User: The target is the TrpR-like protein YerC/YecD from Ruminococcus.

Target sequence: MKKERQNADQEALFEAILTLRSPEECYAFFKDLCTYQELNAMAQRLQVAKMLHSGHVFHEIVEETGASTATISRVNRAIKDGCDGYQIIFDRTESPEPPKE

Starting minibinder: HNFHKISEEVHEELMDLYYDLQDYLDENYDDPAIDNFLNQAGIAIIYMYELGEPYDREALESAYNDLAAVLEAAGDEEALAAAKELLEAILAQ

Predicted starting complex, target first:
């Protein structure tokens, strides 16, 4: 069935991503997998998500990233009401700041 | 006549309409008129809520007319009504 094949194809993609062990390997794989525009769009969505997580308002995000307000709204909705995918990344990539002296 | 930002309550009401429409259109259509309208509506809401400034009403209405044409051609009266509801809520501010 086409839907079951699509789910299996997605799982295979996720498993391939999980084998990557360095930024260099990620760059090589995603650069071959995606067009330049696709990769930049995904990177832009992550930067939008980071700015939203930090408490920035939409117009600041438009100015910094060039993202459309439609893109910002979709990312904002995903953070608030999605699958917590951005939060997983934030939890694993953010370092606690040292206490301010 | 006062020049002021819309309230948080009005902003939440506009964004509820906005998100409901965006979800439906994204699931059911793949047409540039969708992103154009959603972008202009988002700009209008930002100008009213974050900046307290007038937005380009003609650009918003033009983007709505383009979206409405797509929805009318599809015969999607529910989506057309939702898009009109969002537009009218923005213009009423």
């Amino acid at each position: 069935m086409k839907k079951e094949r699509q789910n299996a194809d997605q799982e295979a993609l996720f498993e391939a991503i999980l084998t990557l062990r360095s930024p260099e390997e990620c760059y090589a794989f995603f650069k071959d997998l995606c067009t330049y525009q696709e990769l930049n769009a995904m990177a832009q969505r992550l930067q939008v998500a980071k700015m939203l997580h930090s408490g920035h308002v939409f117009h600041e995000i438009v100015e910094e990233t060039g993202a459309s307000t439609a893109t910002i709204s979709r990312v904002n909705r995903a953070i608030k009401d999605g699958c917590d995918g951005y939060q997983i990344i934030f939890d694993r990539t953010e370092s606690p700041e040292p206490p301010k002296e | 006549h006062n020049f002021h930002k819309i309230s948080e309550e009005v902003h939440e009401e506009l964004m509820d309409l906005y998100y409901d429409l965006q979800d439906y259109l994204d699931e059911n259509y793949d047409d540039p008129a969708i992103d154009n309208f959603l972008n202009q509506a988002g700009i209008a809401i930002i100008y009213m809520y974050e900046l307290g400034e007038p937005y380009d009403r003609e650009a918003l209405e033009s983007a709505y007319n383009d979206l409405a044409a797509v929805l009318e051609a599809a015969g999607d009266e529910e989506a057309l009504a939702a898009a009109k509801e969002l537009l009218e809520a923005i213009l009423a501010q």

Reply: All structures and binding changes discussed here are computational predictions, not experimental observations.

User: So if I introduce D35S into the binder in the first round, does predicted binding go down?

Reply: Yes, it is predicted to drop. D35, on the binder's second helix, forms a salt bridge with the target's R74, and with serine there the binder cannot be placed reliably. Serine may be too short to reach the arginine. The starting design remains the parent sequence, the best so far and the basis for the next edit.

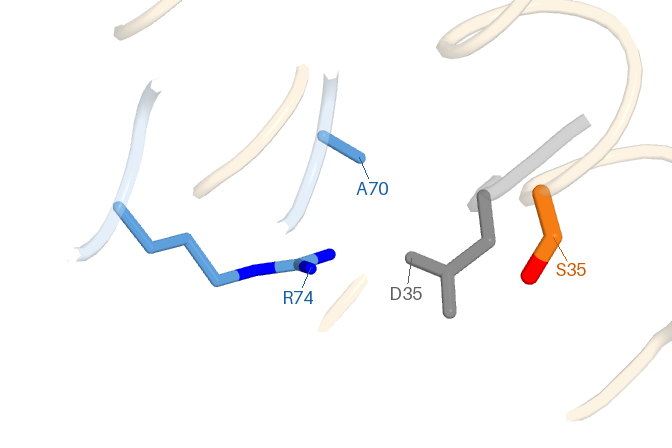
D35S is shown beside target A70 and R74, with the old side chain in gray, the new one in orange and target residues in blue. Throughout, dashed lines are the polar contacts of just the one model drawn; only those that persist from model to model count as bonds in the text.

User: What does I46M do to binding?

Reply: It greatly strengthens predicted binding. On helix 2, both isoleucine and methionine rest against the target's F58, H59 and T69, so the contacts alone don't explain the gain. The longer, more flexible methionine may fit that surface better. I46M joins the parent sequence.

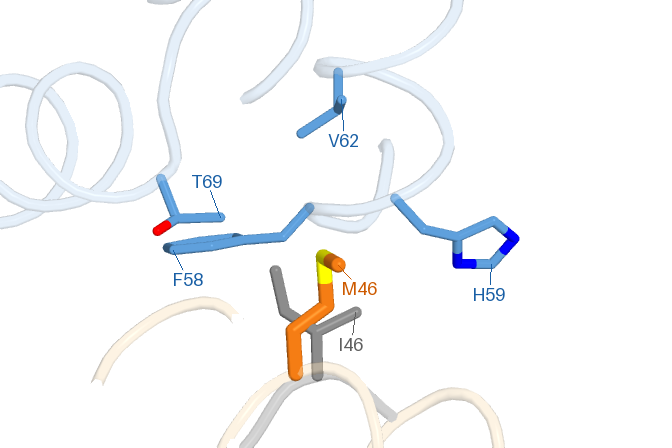
I46M is shown with target F58, H59, V62 and T69.

User: Were the binder to carry E50L, how would it fare relative to the parent sequence?

Reply: Likely far worse. E50, on helix 2, lies against the target's V57 and F58 and hydrogen-bonds to the backbone of F58 and H59, as well as to the H59 side chain. Leucine's side chain cannot form such bonds, which probably explains why no dependable binding arrangement emerges. E50 stays.

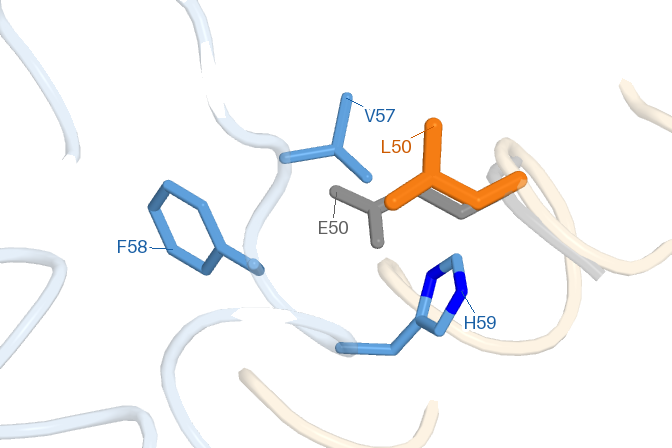
E50L is overlaid on the parent's pose, beside target V57, F58 and H59.

User: Does N39Y help or hurt?

Reply: It hurts badly in the prediction. N39, on helix 2, sits against the target's S68 and hydrogen-bonds with T69 through both its side chain and its backbone. With tyrosine, the binder's placement becomes uncertain, perhaps because the ring is too bulky for this close polar contact. The edit is dropped.

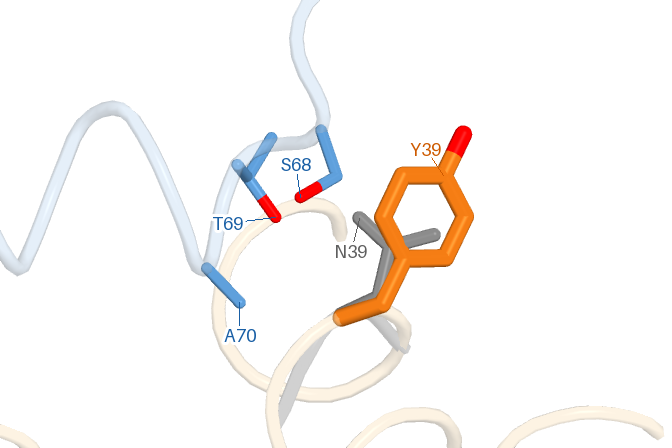
N39Y is overlaid on the parent's pose, beside target S68, T69 and A70.

User: If I introduce N39D instead, does binding go down?

Reply: No, it is predicted to go up. Aspartate keeps asparagine's contact with the target's S68 and its hydrogen bonds to T69. The two side chains are nearly the same shape, which points to charge as the cause. T69 lies at the start of a target helix, where exposed backbone NH groups generally welcome a carboxylate. N39D is carried forward.

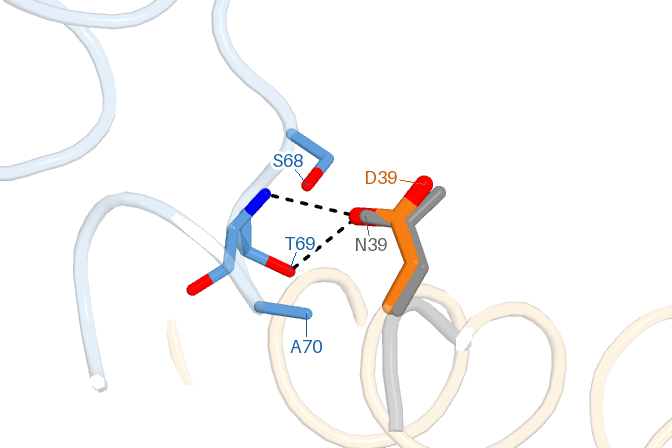
N39D is shown with target S68, T69 and A70.

User: What does M15F do to binding?

Reply: Nothing notable; predicted binding holds steady. M15, on helix 1, only grazes the target's S73, while phenylalanine reaches the target's F58. A new contact between aromatic residues is no guarantee of a better design, and the parent sequence keeps M15.

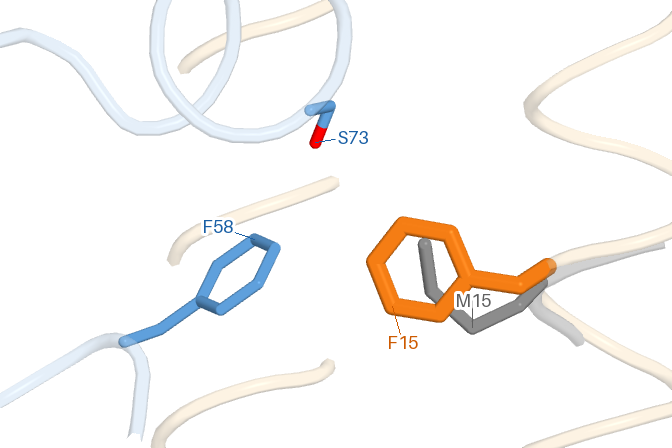
M15F is shown with target F58 and S73.

User: How would a binder carrying Y19D compare with the parent sequence?

Reply: It would likely fare worse. Y19, on helix 1, leans on the target's S73 and R77 and hydrogen-bonds to N76. Aspartate stays against R77, adding a salt bridge and a hydrogen bond from its own backbone, but loses S73 and N76. The charge pairing apparently cannot replace tyrosine's broader coverage, so Y19 stays.

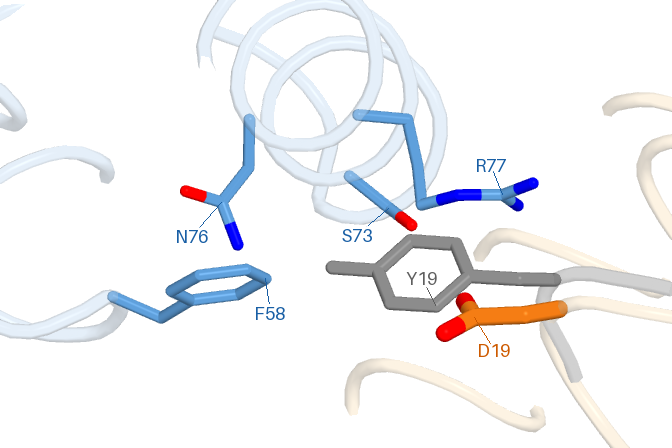
Y19D is shown with target F58, S73, N76 and R77.

User: Does E50D help or hurt?

Reply: It is predicted to hurt a great deal, and the complex no longer takes a well-defined form. Aspartate keeps the charge but is one carbon shorter, so it may fall short of the backbone of the target's F58 and H59. Together with the leucine round, this suggests the position needs both hydrogen bonding and reach. E50 is retained.

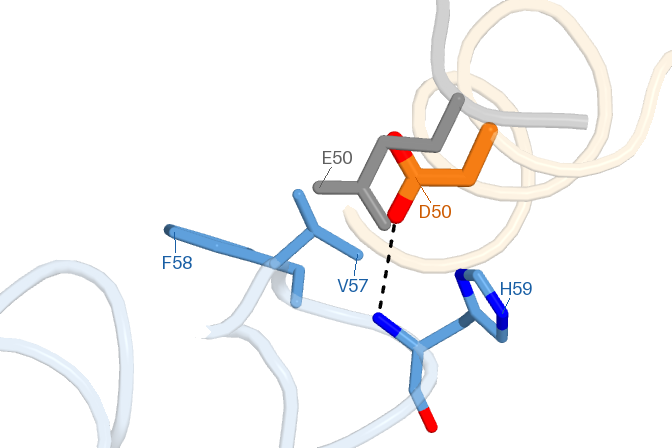
E50D is shown with target V57, F58 and H59.

User: So if I introduce Y19R, does binding go down?

Reply: Yes, modelled binding drops. Arginine still touches the target's R77, but brings a positive charge next to it and gives up tyrosine's contacts with S73 and N76. The binder's Y18 also loses its contact with S73. Repulsion may contribute, but since both charges fare worse here, losing tyrosine's fit is the likelier common cause. Y19 remains.

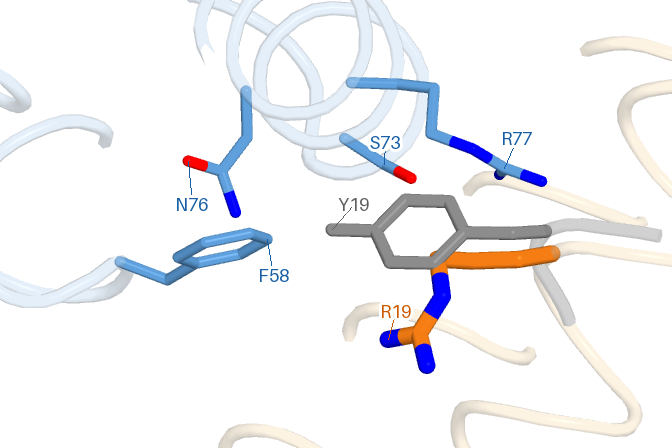
Y19R is shown with target F58, S73, N76 and R77.

User: What does D20E do to binding?

Reply: Predicted binding is about the same. D20, on helix 1, only brushes the target's R77, and glutamate finds no consistent partner. The position seems peripheral, and the parent sequence is unchanged.

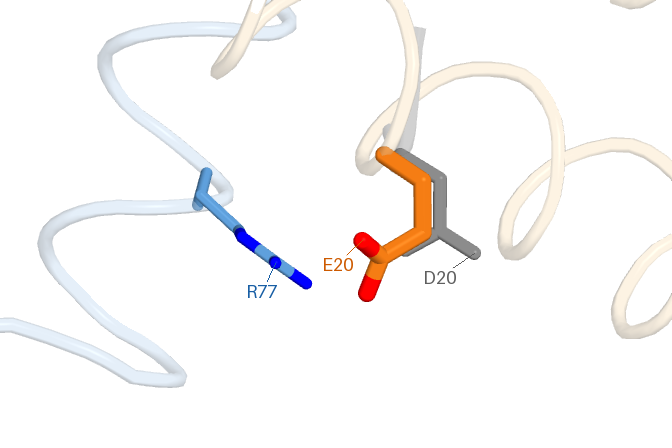
D20E is shown with target R77.

User: Were the binder to carry D39V, how would it fare against the target?

Reply: Likely far worse than the parent sequence. D39 touches the target's S68 and hydrogen-bonds to T69, whereas the valine variant has no trustworthy docked position. A branched, nonpolar side chain would presumably leave T69's polar groups without a partner. D39 stays.

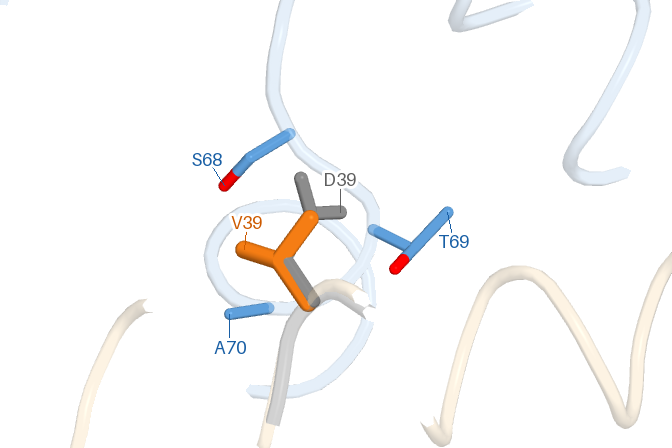
D39V is overlaid on the parent's pose, beside target S68, T69 and A70.

User: Does D39S help or hurt?

Reply: It hurts predicted binding. Serine keeps only the hydrogen bond between its own backbone and the target's T69. The side-chain bonds and the S68 contact disappear, and the binder's M46 loses touch with T69 too. Serine is polar, but seems too small to stand in for aspartate, and the edit is set aside.

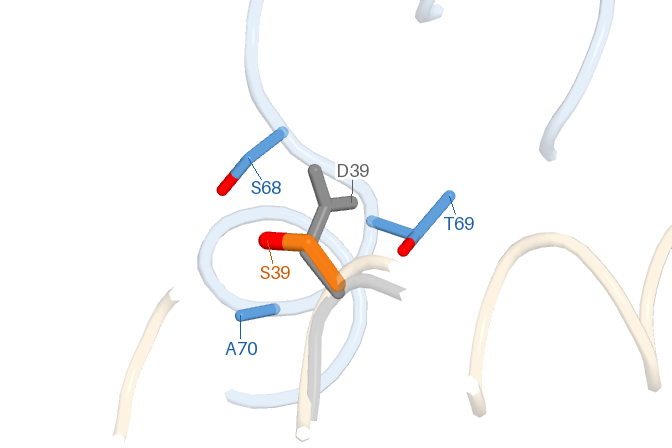
D39S is shown with target S68, T69 and A70.

User: If this round's edit is L38N, does binding go down?

Reply: Yes, it is expected to drop. At this helix 2 position, leucine and asparagine both just skim the target's T69, A70 and R74, and the variant even gains a contact between the binder's I43 and T69. The contacts don't explain the loss, though asparagine is generally less favorable in a helix. L38 is kept.

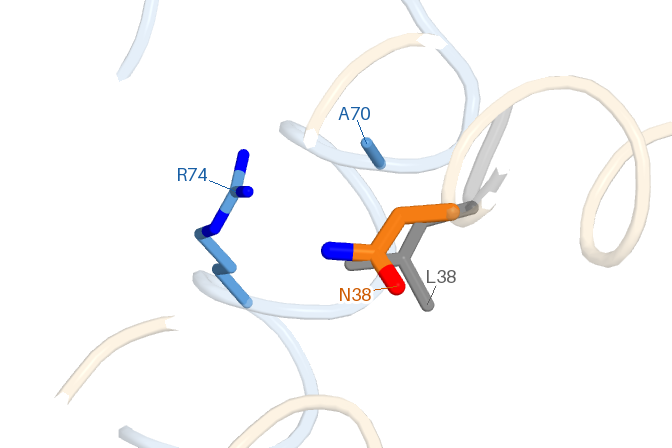
L38N is shown with target A70 and R74.

User: What does Q22R do to binding?

Reply: It sharply weakens predicted binding. Q22, on helix 1, hydrogen-bonds to the backbone of the target's A70 and rests against R74. With arginine, it is unclear how the binder would sit. A positive charge near the target's R74 and R77 is a plausible cause, and the edit is not kept.

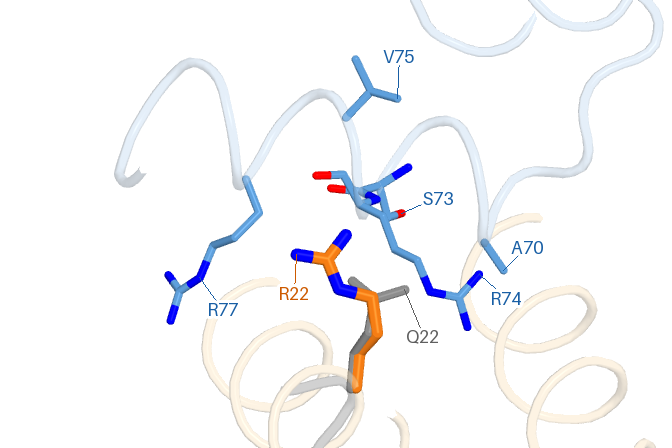
Q22R is overlaid on the parent's pose, beside target A70, S73, R74, V75 and R77.

User: With D39E, how would the binder fare relative to the parent sequence?

Reply: Likely far worse. Glutamate keeps the contacts with the target's S68 and T69, presses against T69 and adds a hydrogen bond to the backbone of A70. However, the binder's I43 loses its backbone hydrogen bond to T69. These changes hardly account for so large a drop, but the longer side chain may nudge helix 2 out of its preferred position. D39 remains.

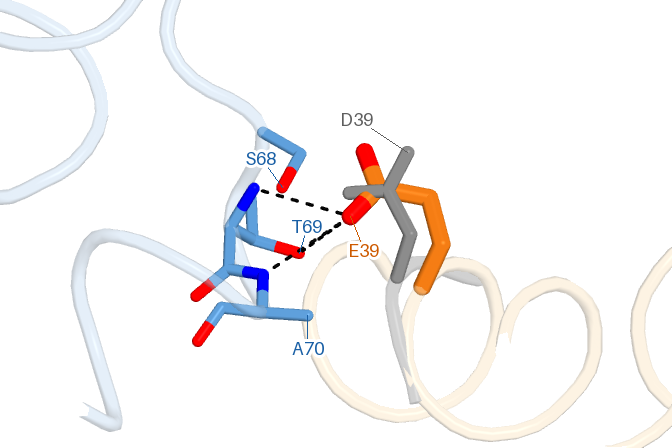
D39E is shown with target S68, T69 and A70.

User: Does Q22M help or hurt?

Reply: It helps, according to the prediction. Methionine gives up glutamine's hydrogen bond to the backbone of the target's A70, but keeps touching R74 and now lies against S73 and R77 as well. Arginines have long hydrocarbon stems, and a flexible, uncharged side chain can probably nestle along them without the repulsion that R22 would face. Q22M enters the parent sequence.

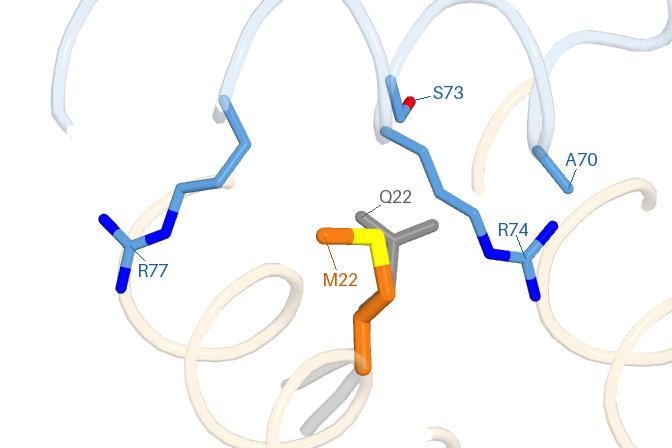
Q22M is shown with target A70, S73, R74 and R77.

User: So if I introduce L91K, does binding go down?

Reply: No, computed binding holds steady. Position 91 is on helix 4, where neither leucine nor lysine makes lasting contact with the target, which probably explains the indifference. The parent sequence keeps L91.

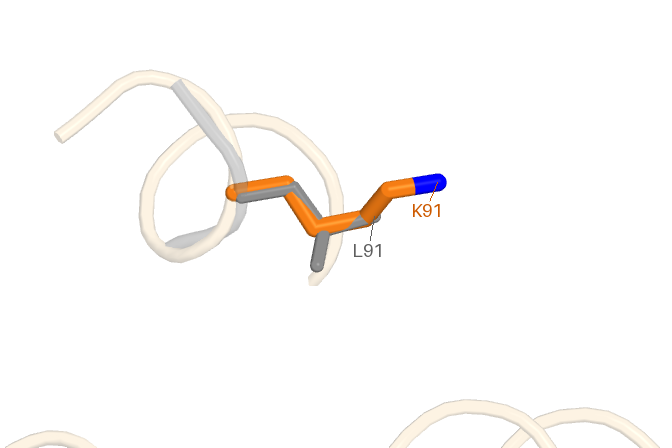
L91K is shown with no target residue near enough to be drawn.

User: What does M46S do to binding?

Reply: It weakens predicted binding. Methionine spans the target's F58, H59 and T69, while serine scarcely reaches F58. The binder's Y18 gains a hydrogen bond to the target's S73, apparently too little to compensate. Considering isoleucine too, this patch seems to favor a long, adaptable, nonpolar side chain. M46 stays.

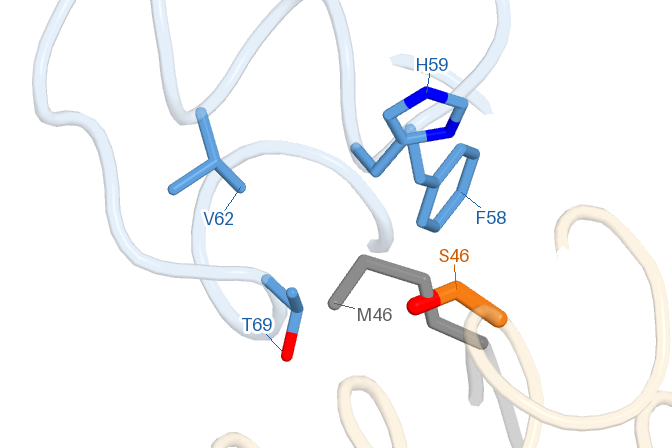
M46S is shown with target F58, H59, V62 and T69.

User: Were the binder to carry D35N, how would it fare?

Reply: Likely on par with the parent sequence. The salt bridge to the target's R74 becomes a hydrogen bond. Since serine fares worse, albeit in an earlier parent, reaching R74 with a polar group may matter more here than carrying a charge. D35 is retained.

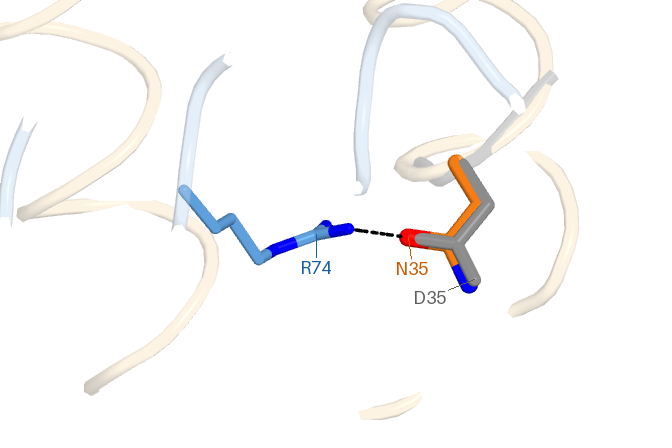
D35N is shown with target R74.

User: Which design comes out best overall?

Reply: The one carrying Q22M, N39D and I46M. It is predicted to bind far better than the starting design, and its interface is modelled with confidence.

Final sequence: HNFHKISEEVHEELMDLYYDLMDYLDENYDDPAIDNFLDQAGIAIMYMYELGEPYDREALESAYNDLAAVLEAAGDEEALAAAKELLEAILAQ

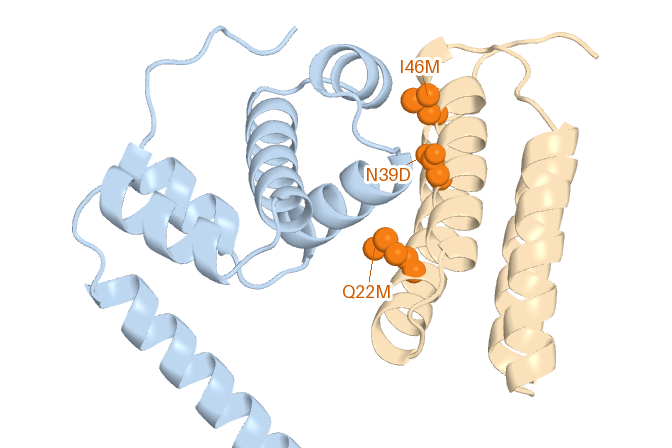
The whole final complex is shown with the target in pale blue, the binder in pale orange and the side chains changed by Q22M, N39D and I46M as orange spheres.

User: What does this target want from a binder?

Reply: The predictions favor an interface carried by the binder's first two helices. On helix 2, they favor aspartate at 39 to hydrogen-bond with the target's T69, methionine at 46 to cover F58, H59 and T69, and glutamate at 50 to reach the backbone of F58 and H59. The binder's I43 adds a backbone hydrogen bond to T69, and its L51 rests on H59.

Around the target's S73, R74 and R77, they favor large, uncharged side chains bordered by acidic ones. Tyrosine at 19 and methionine at 22 supply the close fit, with the binder's Y18 alongside. The binder's D23 pairs with R77 and its D26 with R74, though neither is tested by an edit. At 35, either aspartate or asparagine serves as a partner for R74.

The predictions argue against arginine at 19 or 22, trading Y19 for a salt bridge, serine at 35, 39 or 46, and asparagine at 38. They weigh heavily against valine or tyrosine at 39 and leucine at 50. They also warn against treating the two acids as interchangeable: position 39 favors the shorter and position 50 the longer, and swapping either carries a large predicted cost.